Tuning a minibinder against a cyanobacterial glutathione S-transferase family protein

The surface this binder covers, on a glutathione S-transferase family protein from Cyanobacteriota, has two main parts. One is a largely helical patch of hydrophobic side chains interspersed with serines. The other, nearer the target's N-terminus, is rich in loops and mixes nonpolar with polar groups. The binder is a 64-residue, three-helix minibinder whose third helix supplies much of the interface.

Target sequence: MLKLYHNPISANSRRVWVALLEKDIPFEQVIVKLDGDQFAPEFVEISPFHHIPVLVDGDFILVESLAILDYLEAKYSQTPLLPTDAKALATVRMVEMVTVNELSPILTRLSSEIMGFTKEPEKLEQAKQKAHKVLNFFEGLLGGHPYFISNCLTRADIVAGTMIPWLPSLGVPLDEYPKLKYCSELTQLI

Starting binder: SEQEEIDKKSLEKAKELLEEFKEKGLTDEEKRKIFKRIGKVLKKLSPDALILVAVEIDYVLYNH

The two are predicted to dock like this:
């Protein structure tokens, strides 16, 4: 039985959780409480960097949400979340990496300003402008389709869908991006 | 509203605890104790306020 060590409030955890549900894979959900469980000695043995999610498959322990998604794709091929066409596959991976490399730092900047860890109004405005650039880019990729790859749910929709719905709470409304707003609502778990 | 006042006080407390967590030289046990206090604060937050702290926790812990 697969074990998923995660907490649903973590966007990175939700990537793996949604993929397991979409692929209809049986798993044991092991909740890691955001009250210090990530630093417990027994958790550090399977996640030495204190990270979630962690997937455990017998003696195989795997960290890093995107690597876990690759493992699940290779092992459970009945419900693929990656296309085989080269351009479509590259597009899925591009959306994943833009989410991780561009969007995640933007969310952190926005949250830090709202919570008062930083008081840097020029950098806040730059982060909002960068958010609109990412959203415009993603809106364009969707075109007239419900998902990034036409009518097919892929890892692109799952990975981006864990962060995009948080943007309104961080001061970036989605009203200008109706296709993304609709798409992100399909993947909400909170 | 009452929830807005709870959120304001709780976010300020979460900010203080996360600043304490970022101090250099903490042991895993000391970090665990700080996060136990954060966990109590999280239970009081509205969904919108929880998102703010969740983003910060993912950043601080480098969750991937």
């Amino acid at each position: 039985m697969l074990k998923l060590y995660h907490n649903p409030i973590s966007a990175n955890s939700r990537r793996v959780w949604v993929a397991l549900l979409e692929k209809d894979i049986p798993f044991e959900q092991v909740i890691v409480k955001l009250d210090g469980d990530q630093f417990a000695p027994e958790f550090v043995e399977i996640s030495p960097f204190h990270h979630i999610p962690v997937l455990v498959d017998g003696d195989f322990i795997l960290v890093e949400s995107l690597a876990i998604l690759d493992y699940l794709e290779a092992k459970y091929s009945q419900t693929p979340l990656l296309p085989t066409d080269a351009k479509a596959l590259a597009t899925v991976r591009m959306v994943e990496m833009v989410t991780v490399n561009e969007l995640s730092p933007i969310l952190t900047r926005l949250s830090s300003e709202i919570m008062g860890f930083t008081k840097e109004p020029e950098k806040l405005e730059q982060a909002k402008q960068k958010a609109h650039k990412v959203l415009n880019f993603f809106e364009g990729l969707l075109g007239g389709h419900p998902y990034f790859i036409s009518n097919c749910l892929t890892r692109a929709d799952i990975v981006a869908g864990t962060m995009i719905p948080w943007l309104p709470s961080l001061g970036v409304p989605l009203d200008e991006y109706p296709k993304l707003k609709y798409c992100s609502e399909l993947t909400q778990l909170i | 509203s009452e929830q807005e006042e709870i959120d304001k006080k709780s976010l300020e407390k979460a900010k203080e605890l996360l600043e304490e967590f970022k101090e250099k030289g903490l042991t895993d046990e000391e970090k665990r104790k700080i996060f136990k206090r954060i966990g109590k604060v999280l239970k009081k937050l509205s969904p919108d306020a929880l998102i703010l702290v969740a983003v910060e926790i993912d950043y601080v812990l480098y969750n991937h």

Nothing here is measured in a lab: structures and outcomes all come from computational prediction. Each trial is compared with the baseline, meaning the best design up to that point, and mutated positions always belong to the binder.

Trial 1. With I to Y at position 51 and E to N at position 56, both in helix 3, predicted affinity falls. Binder I51 rests against target W166 and S169, whereas the tyrosine contacts target W166 and I9, and binder D48 loses its hydrogen bond to target S169. The asparagine still hydrogen-bonds to target S111 and S112, as the glutamate does. The bulky ring may fit poorly, but either mutation could be responsible.

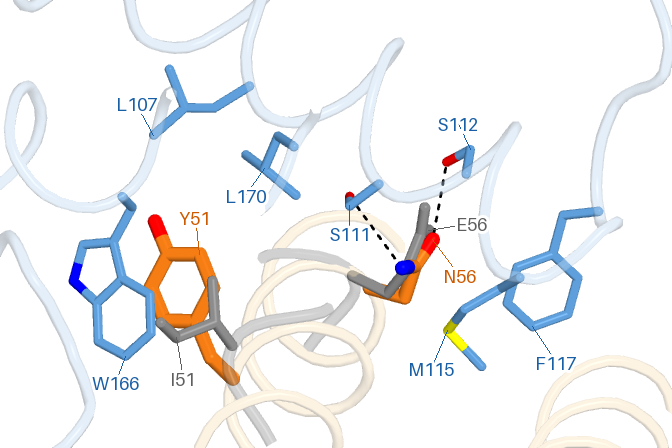
I to Y at position 51 and E to N at position 56, with old side chains gray, new ones orange, and target residues including S111, S112 and W166 blue. The close-ups each come from a single predicted structure, whose polar contacts are dashed; the description keeps to bonds found in a majority of the models.

Trial 2. Combining L to E at position 18 with R to K at position 32 is predicted to impair binding severely. In the baseline, L18 on helix 1 lies against target F117, and R32 on helix 2 spans target G36, F39 and A40. The mutant cannot be placed reliably on the target, so its contacts are unknown. Putting a carboxylate against an aromatic ring is plausibly costly, as is giving up arginine's broad, flat guanidinium group.

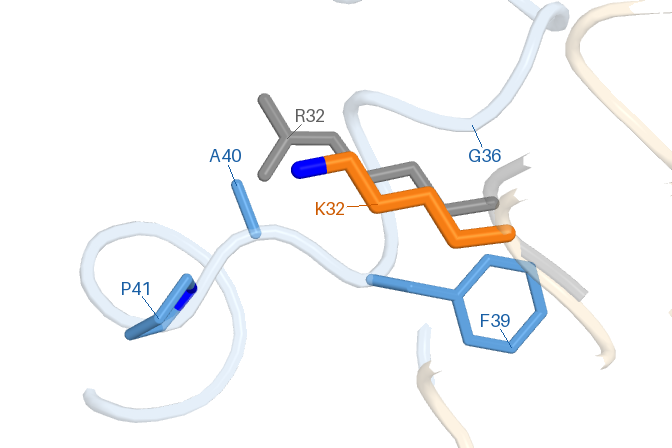
R to K at position 32, beside target G36, F39, A40 and P41.

Trial 3. F to R at position 21 plus L to G at position 52 gives a far poorer predicted binder. Binder F21, in helix 1, normally meets target F39, while L52 in helix 3 sits against target I114 and M115. No trustworthy bound arrangement emerges for this variant. Both mutations remove hydrophobic side chains, and glycine also tends to destabilize helices, so both are suspects.

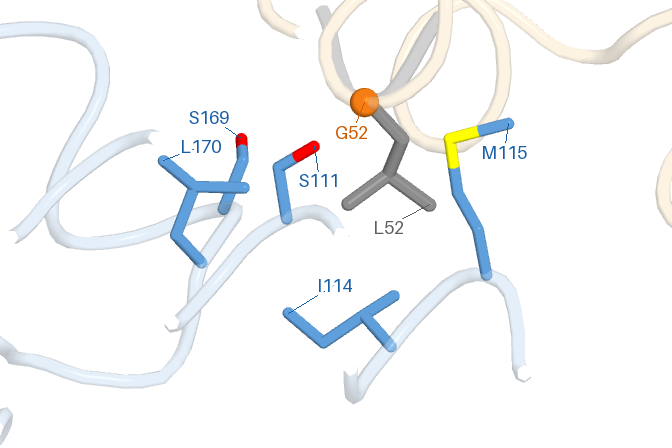
L to G at position 52, near target S111, I114 and M115.

Trial 4. After E to V at position 19 and Y to D at position 62, predicted affinity is essentially unchanged. Valine keeps the contact from helix 1 to target F117. Aspartate, near the end of helix 3, keeps both the packing and the backbone hydrogen bond with target H51, suggesting that the tyrosine ring adds little. Neither mutation is carried forward.

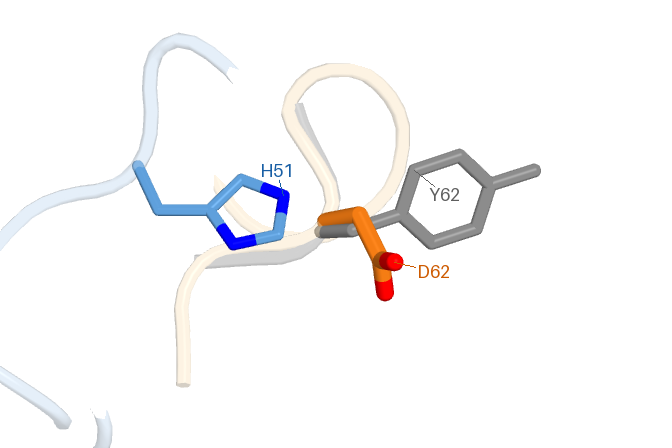
Y to D at position 62, next to target H51.

Trial 5. K to A at position 36 leaves computed binding about level. This helix 2 residue hydrogen-bonds to target D35 from backbone to backbone, which alanine does too. That probably explains why the lysine side chain is dispensable. The baseline keeps K36.

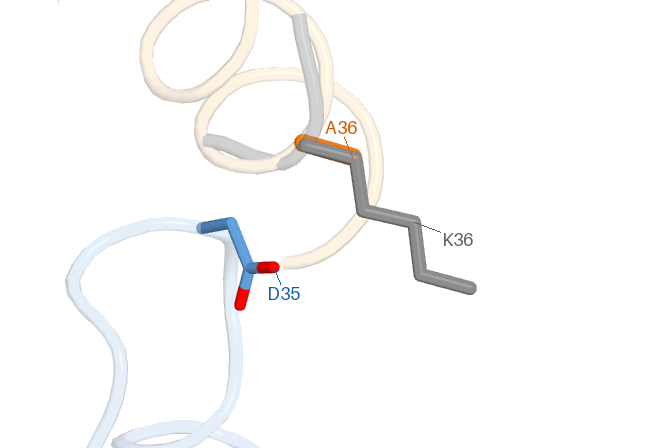
K to A at position 36, with target D35.

Trial 6. H to N at position 64, the binder's last residue, has no clear effect on predicted affinity. The histidine hydrogen-bonds to target E64 and S65, while the asparagine finds no lasting partner. Binder D58 also lets go of target S10. These polar contacts apparently contribute little, and the starting design remains the baseline.

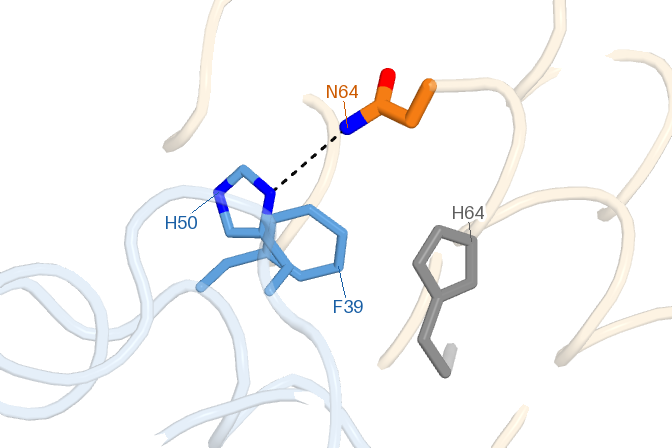
H to N at position 64, with target F39 and H50 and the old binder superimposed on the new pose.

Trial 7. With E to V at position 19 alone, predicted affinity holds steady. Either side chain leans on target F117, so the charge seems unimportant there. Hydrogen bonds appear from binder K15 to the target G116 backbone and from binder D28 to target H50, while binder H64 loses its bond to target E64. The reshuffle brings no evident benefit, and the mutation is set aside.

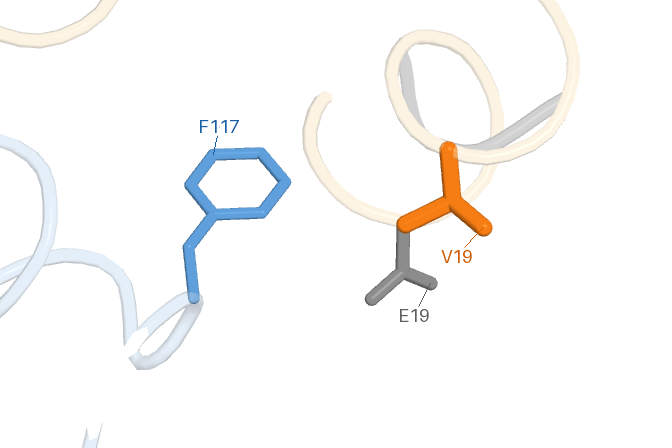
E to V at position 19, against target F117.

Trial 8. Pairing E to K at position 19 with L to M at position 52 makes computed binding go down. Lysine still touches target F117. Methionine still meets target I114 and M115, but the backbone hydrogen bond to target S111 disappears, as do contacts from binder A54 to target W166 and binder D58 to target S10. A longer, more flexible side chain may seat helix 3 less well, although the charge reversal cannot be excluded.

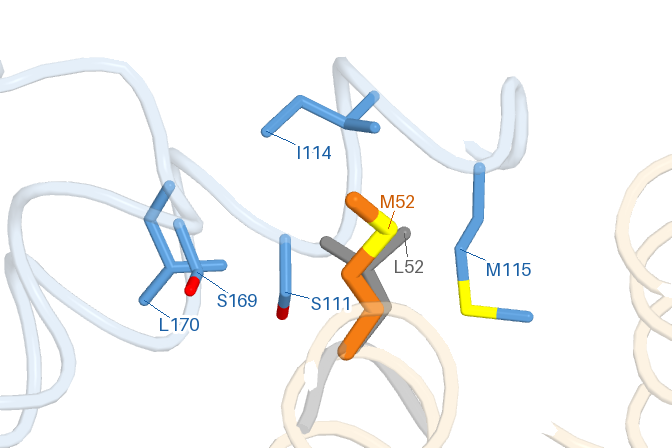
L to M at position 52, among target S111, I114, M115 and L170.

Trial 9. L to I at position 52 is predicted to improve binding. Isoleucine retains target I114 and M115 and adds packing against target S111 and L170, though it also gives up the backbone hydrogen bond to S111. Binder L11 and E56 now reach target M115. Fuller coverage of this hydrophobic patch is a likely reason for the gain, outweighing losses elsewhere such as binder A54 against target W166. This design becomes the baseline.

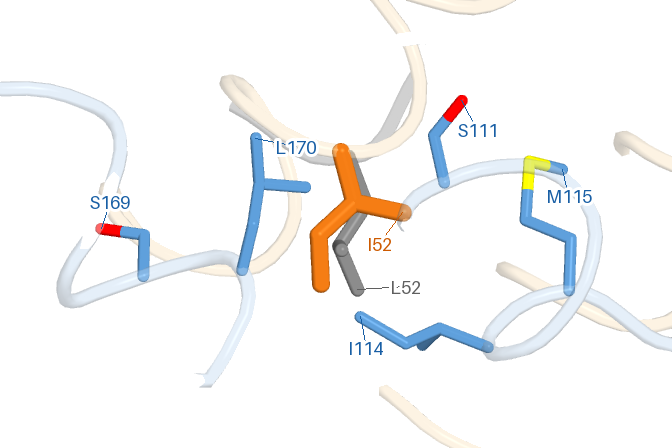
L to I at position 52, among target S111, I114, M115 and L170.

Trial 10. With E to M at position 56 and Y to R at position 62, predicted affinity rises. Methionine trades the glutamate's hydrogen bonds to target S111 and S112 for packing on those serines, while staying against target M115 and F117. This may avoid the cost of burying a charge among nonpolar groups. Arginine keeps the contact with target H51 and adds a salt bridge to target E64. The credit cannot be divided, and both mutations join the baseline.

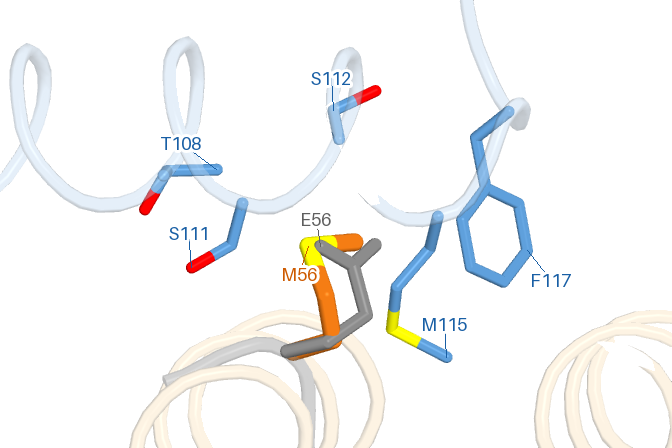
E to M at position 56, with target T108, S111, S112, M115 and F117.

Trial 11. For A to L at position 14 together with R to V at position 62, predicted affinity is lower. Position 14, in helix 1, only grazes target M115 with either side chain. Valine stays against target H51 but cannot form the salt bridge to target E64. Losing that charge pair is the likelier explanation, although this trial does not isolate it.

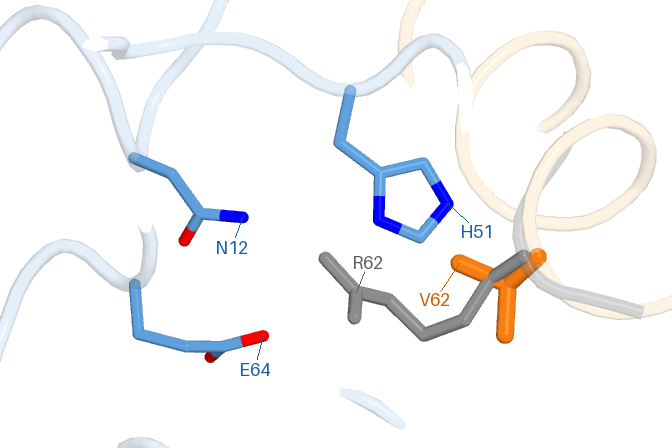
R to V at position 62, near target N12, H51 and E64.

Trial 12. K to Q at position 31, in helix 2, yields a comparable predicted binder. Glutamine lies against target F39 just as lysine does, and binder F35 loses contact with target D35 at no apparent cost. The positive charge seems unnecessary, but with nothing gained, K31 stays.

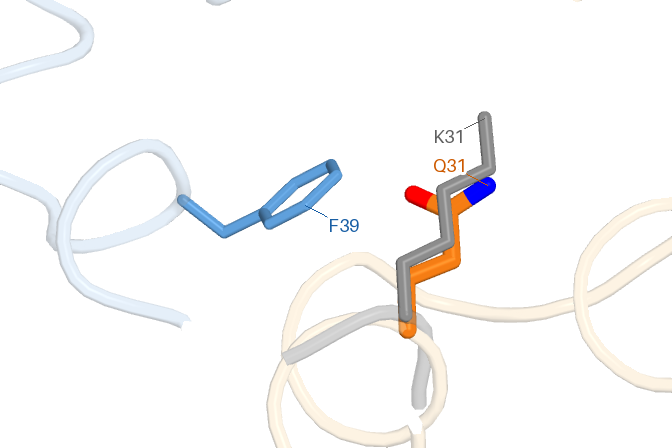
K to Q at position 31, beside target F39.

Trial 13. I to L at position 52 restores the starting residue, and predicted affinity hardly moves. In this background, leucine makes the same contacts as isoleucine, with target S111, I114, M115 and L170. Isoleucine's earlier advantage therefore seems to depend on context: with binder M56 and R62 present, either isomer covers the patch. The baseline retains I52.

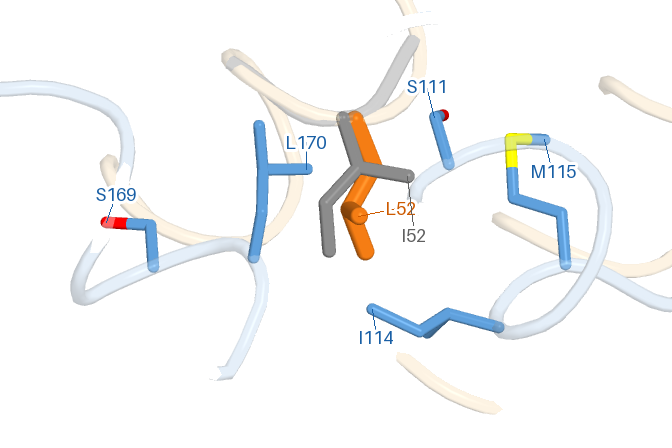
I to L at position 52, among target S111, I114, M115 and L170.

Trial 14. With K to D at position 31, computed binding stays about the same. Aspartate keeps the contact with target F39, binder D28 gains a hydrogen bond to target H50, and binder F35 again parts from target D35. Positive, neutral and negative side chains all fare alike here, and the baseline is unchanged.

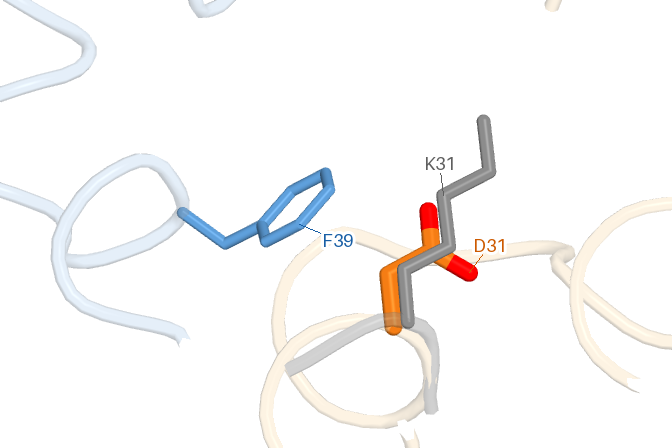
K to D at position 31, beside target F39.

Trial 15. I to Y at position 51 combined with M to I at position 56 makes a poorer predicted binder. Isoleucine touches the same target residues as methionine. Tyrosine keeps target W166 but exchanges target S169 for I9 and L107, and the hydrogen bonds from binder D48 to target S169 and from the binder I52 backbone to target S111 are lost. The resemblance to trial 1 points toward the tyrosine, though both trials also alter position 56.

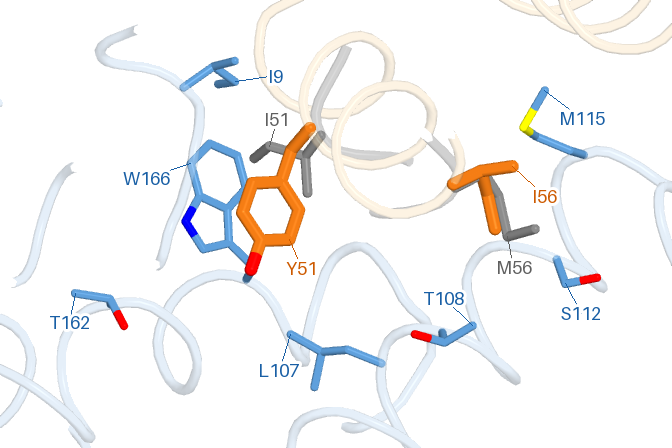
I to Y at position 51 and M to I at position 56, with target residues including I9, L107, M115 and W166.

The best design overall comes from trial 10. It carries L to I at position 52, E to M at position 56 and Y to R at position 62. Its predicted affinity is much higher than that of the starting binder, and its interface is modelled with confidence.

Final binder: SEQEEIDKKSLEKAKELLEEFKEKGLTDEEKRKIFKRIGKVLKKLSPDALIIVAVMIDYVLRNH

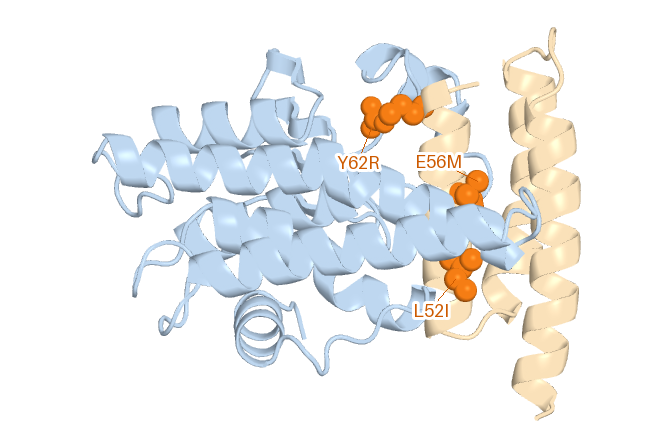
The whole final complex, with the target pale blue, the binder pale orange, and side chains that differ from the start as orange spheres.

So what does this target want? The predictions favor a helix 3 with medium-sized hydrophobic side chains: isoleucine at position 51 against target W166, isoleucine or leucine at 52 against target I114, M115 and L170, and methionine at 56 across target S111, S112, M115 and F117. They also favor arginine at 62, within reach of target E64. On the other helices, it seems prudent to keep binder L18 against target F117 and binder F21 and R32 around target F39. Positions 19, 31, 36 and 64 tolerate the single mutations tried.

The warnings all come from paired mutations, so each is tentative. The largest predicted losses accompany glutamate at 18 with lysine at 32, and arginine at 21 with glycine at 52. Tyrosine at 51, methionine at 52 and giving up the salt bridge at 62 also appear in poorer predicted binders. Overall, the predictions favor well-fitted nonpolar packing and a complementary charge over extra hydrogen bonds at the edges of the interface.